A Nanobody Against a TIGR02444 Family Protein

The starting design was a nanobody, a single antibody domain of 117 residues, and its target was a TIGR02444 family protein from Alteromonadaceae. Every structure and every outcome below was computed; none was measured in an assay. Residues are numbered sequentially along each chain shown.

Target sequence: MTSAPELTPALFWQHSLAVYAKPGVASACLTLQDDYQVNVNLLLFYQWCYCNQVRVRPSLNNALNTVISQTDAAIQAHREVRRKAKGTSNYEQLKQDELSLEAAQQAALVEAYHHRLPEPEGEREIEQLGIESLYHWLALPTTTETTTLINTVLKA

Starting nanobody sequence: QVQLQESGGGLVQPGGSLRLSCAASGFTFSIVAMRWYRQAPGEEREFVAFINIVTGEINYADSVKGRFTISRDNGKNTLYLQMNSLKPEDTAVYFCVALAFLEEESWGQGTQVTVSS

In silico complex, binder last:
Amino acid sequence: MTSAPELTPALFWQHSLAVYAKPGVASACLTLQDDYQVNVNLLLFYQWCYCNQVRVRPSLNNALNTVISQTDAAIQAHREVRRKAKGTSNYEQLKQDELSLEAAQQAALVEAYHHRLPEPEGEREIEQLGIESLYHWLALPTTTETTTLINTVLKA
Amino acid sequence: QVQLQESGGGLVQPGGSLRLSCAASGFTFSIVAMRWYRQAPGEEREFVAFINIVTGEINYADSVKGRFTISRDNGKNTLYLQMNSLKPEDTAVYFCVALAFLEEESWGQGTQVTVSS
């Protein structure tokens, strides 16, 4: 019997830190964010799914993207304020506040995961999150650059 | 952002030892990894050693395996590189590098290590 792995906000945060620390992953995440408008928490959630053989069905993906659409504007606005404060005494507190918003977004993604529709047992074995599905879900072109970046993150 | 200050470099004879230190300050609570790189004159920067702060995983460049040991202080903001059996080809500026979650790497200014007879 294959059961879905347990996920809590703390476990997802710990997973994210561990993956981000691996060679090349931070650079790939930031390039995808800055050049391709990829939300890094969503990317790391897909990477968690890939590592744990959790399929991202359309209903889950819709819920995940709703979380991003409801939360990301506040994070982007705060990040802009933090970046303009670089070199000031406020920078460290602004970064800590920004990470709190990032952690809240992760918790909301985990909540969406917990409310996902139950998977029929046989369909789980047939469906998988492939690299092509990830390009579709992230609205990414399939190029040498994006393929290299995505493989760096997924296979971390 | 993270500020890094390396120390412990110097002149040493082949076969000798040095211990480099790197003090991290500023925004340190989300550091996930630290590394040592080195750069000899006219060369590109070369990876030396890595520690994953989250998992404890440690990796070394093949050229330093068995001679160099990366470690860190408990609770902590200080990274070390113990360098034993030093060779002239280890001569370089050694850089401490820290990576915090969702940030780019932060680099120290480097400390010179010179191995000559």

The starting design sat on a largely helical face of the target, using all three of its binding loops. In the first loop, binder F27 and F29 lay over target Q96 and L99, with F27 also reaching E92 and K95, while V32 and A33 met target A21. In the second loop, V54 touched target L17 and A18. The third loop did the most: binder F101 sat among target W13, S16, L17, Y20 and L44, binder L99 met Y20 and A26, and binder E103 formed a salt bridge with target K95. This was the first working design, the one each candidate was compared with until something replaced it.

The first candidate carried one replacement in the third loop, F101→G. The F101→G variant binds the target far worse, probably. The phenylalanine had filled a mostly greasy patch around target W13, L17 and Y20. Glycine has no side chain to fill it, which is the likely reason, and the model could no longer place the complex with confidence. The working design stayed as it was.

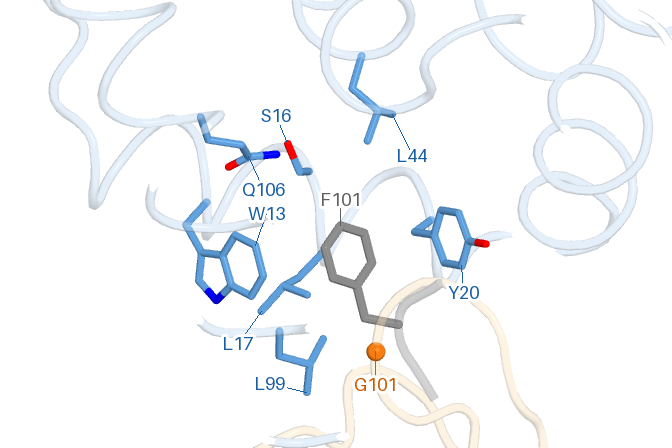
F101→G, with the old side chain in gray, the new residue in orange and target residues including W13, S16, L17 and Y20 in blue. Each close-up shows one of several predicted models, with close polar atoms joined by dashes; the text goes by what most predictions agree on, which may be fewer bonds.

The second candidate combined R35→Y/L99→F/F101→Y. For the binder in complex with the target, this variant is predicted to be a strongly affinity-reducing change. Binder R35 had only grazed target A21 and P23, whereas L99 and F101 were both buried against the target's Y20. The two aromatic replacements may have fitted poorly there, but no reliable placement came back and the three changes cannot be separated. None was kept.

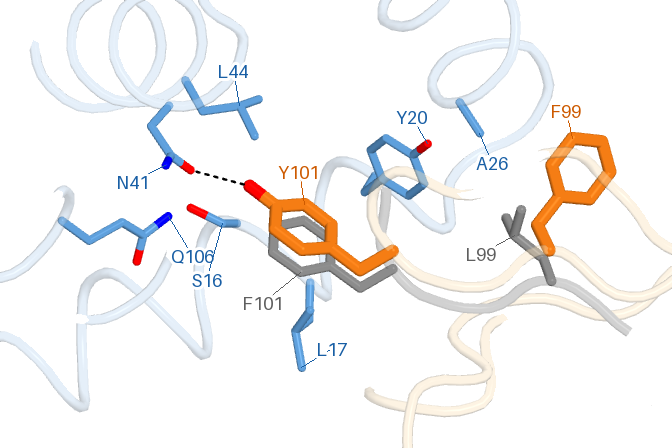
L99→F/F101→Y, drawn with target L17, Y20, A26 and L44 among its surroundings.

Next came R35→L alone, at the end of the first loop. R35→L, when placed in the working design, was predicted to shift binding to the target unfavorably, though not drastically. The arginine's light contact with target A21 and P23 disappeared, and leucine found nothing steady in its place. Binder F29 also lost its hold on target Q96 and L99. That loss may account for the drop, though the contacts do not show why a change at R35 should cause it. The arginine stayed.

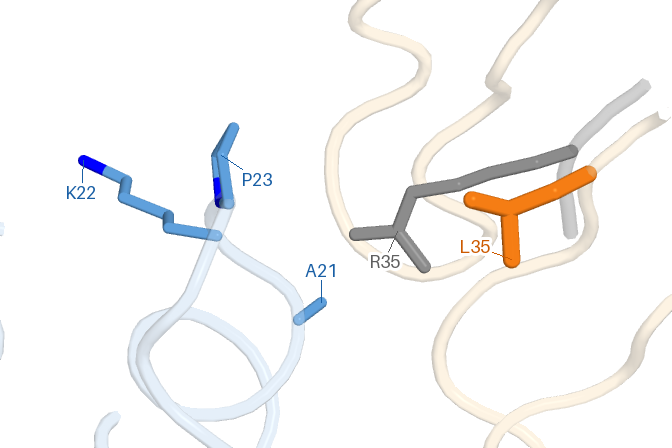
R35→L beside target A21, K22 and P23.

The fourth candidate made four replacements, F27→W/F29→S/F101→L/E104→Y. This variant binds the target far worse, probably. It altered both first-loop phenylalanines, the F101 that sat among target W13, L17 and Y20, and E104, which touched target L30. Serine is small and polar, and leucine lacks an aromatic ring, so lost greasy contact is a fair guess. With no dependable pose, the blame cannot be divided, and the working design was unchanged.

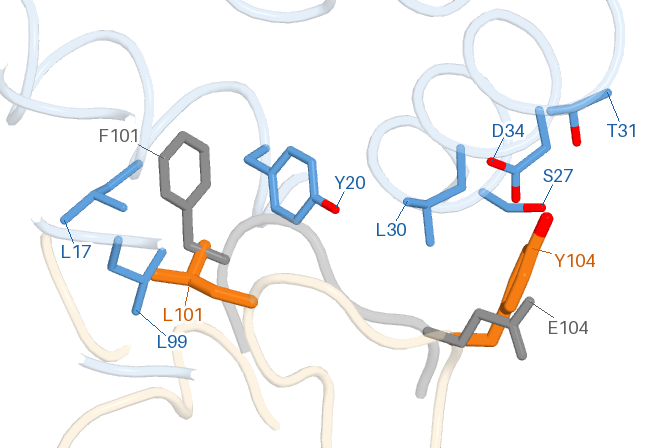
F101→L/E104→Y, with target L17, Y20, L30 and L99 among the residues drawn.

The fifth candidate carried S30→L/V54→I/A100→P/E103→D. For the binder in complex with the target, it is predicted to be an affinity-enhancing change. Serine at 30 had only brushed target L99; leucine packed against target W13 and L17. Isoleucine at 54 kept the valine's contacts with L17 and A18, and residue 100 still only grazed Y20. Aspartate at 103 kept the salt bridge with target K95, added one with R82 and gained a hydrogen bond to Y91. More greasy contact at 30 and more polar contact at 103 plausibly helped, but the four were tested together. All four were carried forward, making a new working design.

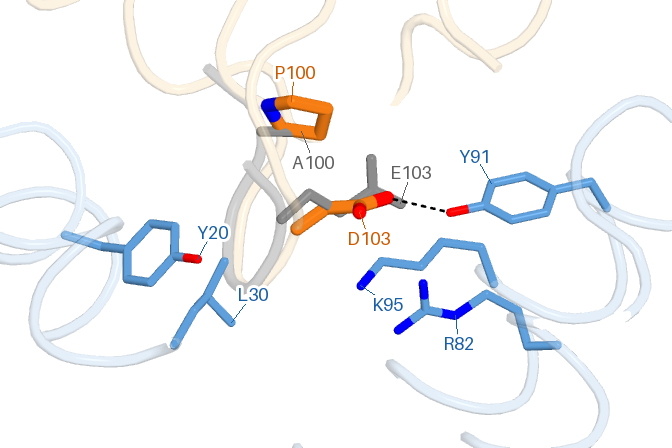
A100→P/E103→D, shown with target Y20, R82, Y91 and K95.

The sixth candidate, L30→S/N52→G/I54→V/D103→E, restored three of the starting residues and added a glycine in the second loop. Placed in the working design, it was predicted to shift binding to the target very unfavorably. It removed the leucine that packed on target W13 and L17, and the asparagine that lay lightly against A18 and A21. Losing those side chains may have hurt, but the complex had no trustworthy pose and no single change can be blamed. The working design kept its residues at all four positions.

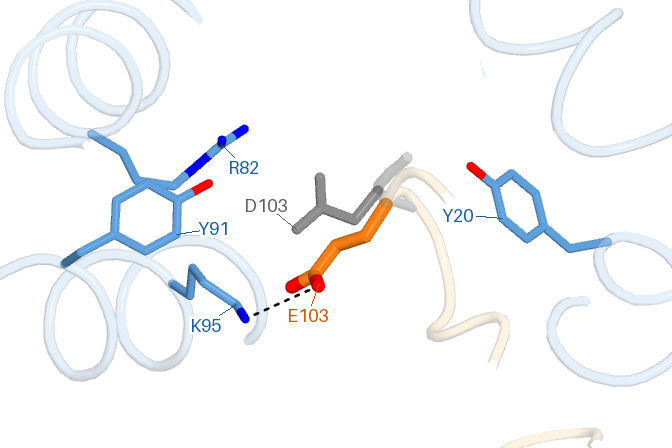
D103→E facing target Y20, R82, Y91 and K95.

The seventh candidate was G26→S/F27→V/F101→R. This variant binds the target far worse, probably. Here the pose was clear enough to read. Arginine at 101 still lay against target L17 and Y20, and it gained a salt bridge with E102 and a hydrogen bond to N41, but it gave up W13 and S16. Valine at 27 lost the phenylalanine's contact with E92, and serine at 26 made no steady contact. A charged side chain is probably a poor stand-in for an aromatic one in a greasy patch, even with a new salt bridge, though the other two changes may share the blame. None was kept.

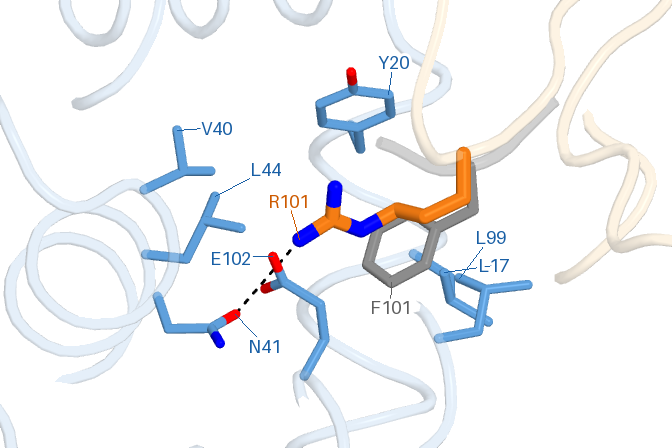
F101→R, with target L17, Y20, N41 and E102 among the residues drawn.

The eighth candidate was L30→V/R35→W/L102→R/E104→L. For the binder in complex with the target, it is predicted to be a strongly affinity-reducing change. In the working design, binder L102 packed against target Y20, V40 and E102, and E104 formed a salt bridge with target K86. Leucine at 104 cannot carry the charge that salt bridge needs, which probably counted against it. The pose was again unreliable, so the four effects stay tangled, and all were dropped.

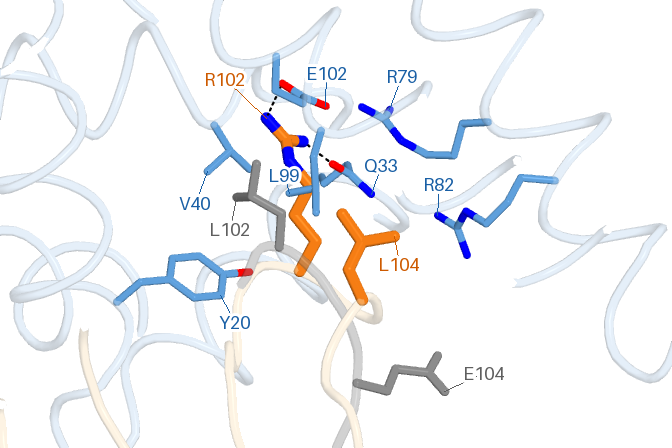
L102→R/E104→L near target Y20, V40, R82 and E102.

The ninth candidate was F29→I/L30→V/F101→E/E104→D. In the working design, it was predicted to shift binding to the target very unfavorably. Of the four, F101→E was the most drastic in chemistry, setting a negative charge where a phenylalanine had met target W13, L17 and Y20. That mismatch is a likely contributor, but the model gave no firm placement and the other three changes cannot be cleared. The working design stood.

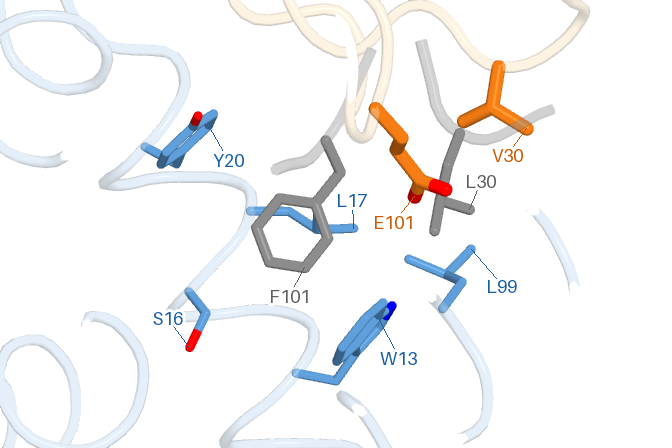
L30→V/F101→E against target W13, S16, L17, Y20 and L99.

The tenth candidate made a single replacement in the second loop, F50→Y. The F50→Y variant binds the target better, probably. Phenylalanine had barely met target A21. Tyrosine packed on A21 and P23, and its side chain formed a hydrogen bond to the backbone of A21. The added hydroxyl, which phenylalanine lacks, is the likely reason. It outweighed the loss of a hydrogen bond from binder Q1 to the backbone of target G87. Y50 joined the working design.

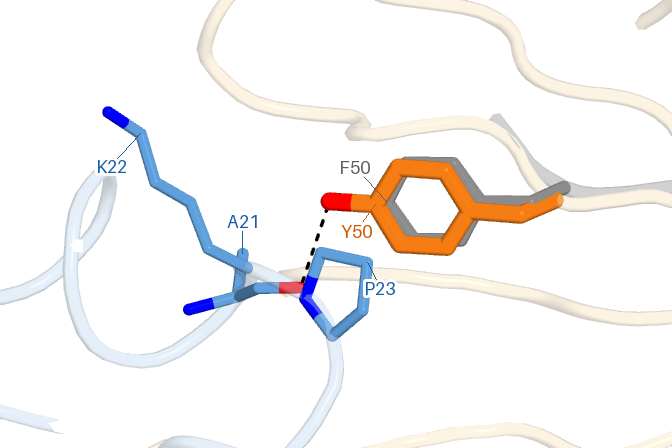
F50→Y beside target A21, K22 and P23.

The eleventh candidate was G26→S/A33→S/I53→L. For the binder in complex with the target, it is predicted to be an affinity-enhancing change. Serine at 26 formed a hydrogen bond to target E92, and nearby binder T28 gained one to the same residue. Residue 33 packed on A21 before and after, and residue 53 made no steady contact either way. The new polar contacts with E92 are the plausible source of the gain, though the three changes were not separated. All three were carried forward.

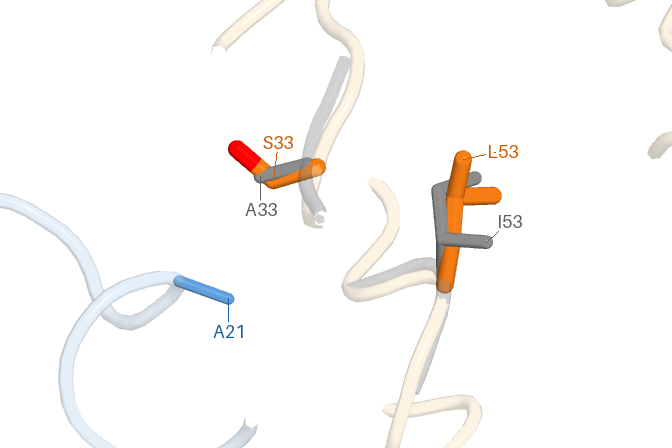
A33→S/I53→L, drawn with target A21.

The twelfth candidate was N52→W alone. N52→W, when placed in the working design, was predicted to shift binding to the target very unfavorably. The asparagine's side chain had made a hydrogen bond to the backbone of target A18. Tryptophan packed on A18, A21 and K22 instead, but that bond was gone, and binder V32 and S33 lost contacts with Y20 and A21. The bulky ring probably disturbed its neighbors. Asparagine stayed.

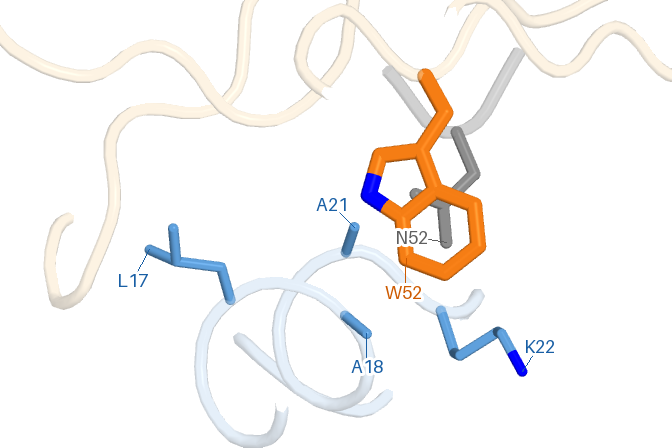
N52→W among target L17, A18, A21 and K22.

The thirteenth candidate tried a smaller side chain at the same place, N52→T. The N52→T variant binds the target worse, probably. Threonine packed on target A21 but did not restore the bond to A18, and Y50 lost its hydrogen bond to the backbone of A21. A new salt bridge between binder E57 and target K22 did not make up for this. Losing the asparagine's hydrogen bond is the likely common thread with tryptophan. N52 was retained.

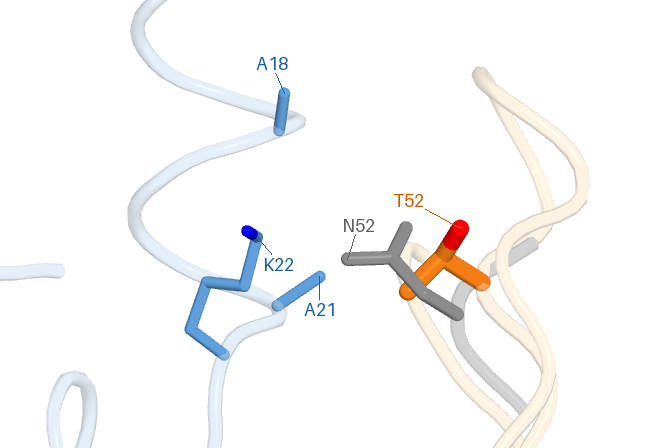
N52→T, with target A18, A21 and K22.

The fourteenth candidate was S33→D/N52→D/D103→L. For the binder in complex with the target, it is predicted to be a strongly affinity-reducing change. Leucine at 103 cannot form the salt bridge that aspartate made with target R82, a probable part of the loss. No convincing pose was found, so the two new aspartates may matter as much. None was kept.

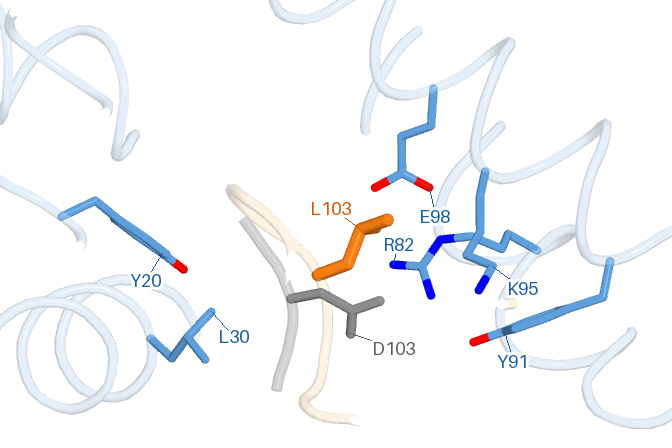
D103→L facing target Y20, R82, Y91 and K95.

The fifteenth candidate was T28→Q/V32→F/P100→Y. Placed in the working design, it was predicted to shift binding to the target unfavorably. Threonine at 28 had bonded to target E92 and Q96; glutamine held neither steadily, and S26 lost its bond to E92 as well. Residues 32 and 100 kept the same target contacts. The lost polar contacts at 28 are the likeliest reason, though the three changes came together. The working design was left unchanged.

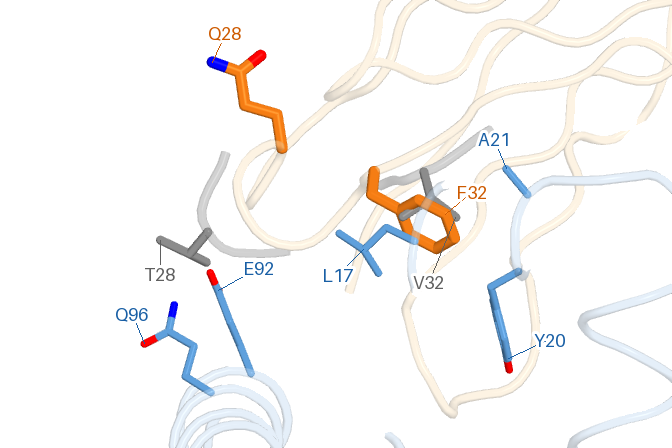
T28→Q/V32→F near target L17, Y20, A21, E92 and Q96.

The best design overall was therefore the eleventh candidate, which differs from the start by S30→L, V54→I, A100→P, E103→D, F50→Y, G26→S, A33→S and I53→L. It is predicted to bind far better than the starting design, with a confidently modelled interface.

Best nanobody sequence: QVQLQESGGGLVQPGGSLRLSCAASSFTFLIVSMRWYRQAPGEEREFVAYINLITGEINYADSVKGRFTISRDNGKNTLYLQMNSLKPEDTAVYFCVALPFLDEESWGQGTQVTVSS

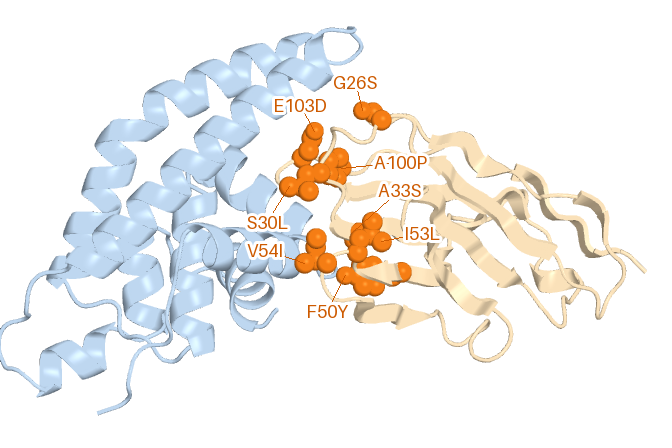
The whole complex, with the target in pale blue, the binder in pale orange and the side chains that differ from the start as orange spheres.

What does this target want from a binder? The predictions favor a greasy center with polar contacts around it. Position 101 should stay phenylalanine, against target W13, S16, L17 and Y20: glycine alone was far worse there, and tyrosine, leucine, arginine and glutamate all sat in candidates that fared badly. Leucine at 30 and isoleucine at 54 suit the neighboring greasy surface, though neither was tested alone. Position 50 favors tyrosine, and position 52 favors asparagine, since both tryptophan and threonine lost its bond to A18 and ranked lower. Around the edge, the predictions favor small polar residues at 26 and 28 facing E92, and acids at 103 and 104 facing R82, K95 and K86, with the evidence there coming only from combined changes. R35 is best left alone, although its contacts do not explain why. Above all, avoid emptying the pocket around 101 or putting charge into it, and do not trade the hydrogen bond at 52 for bulk.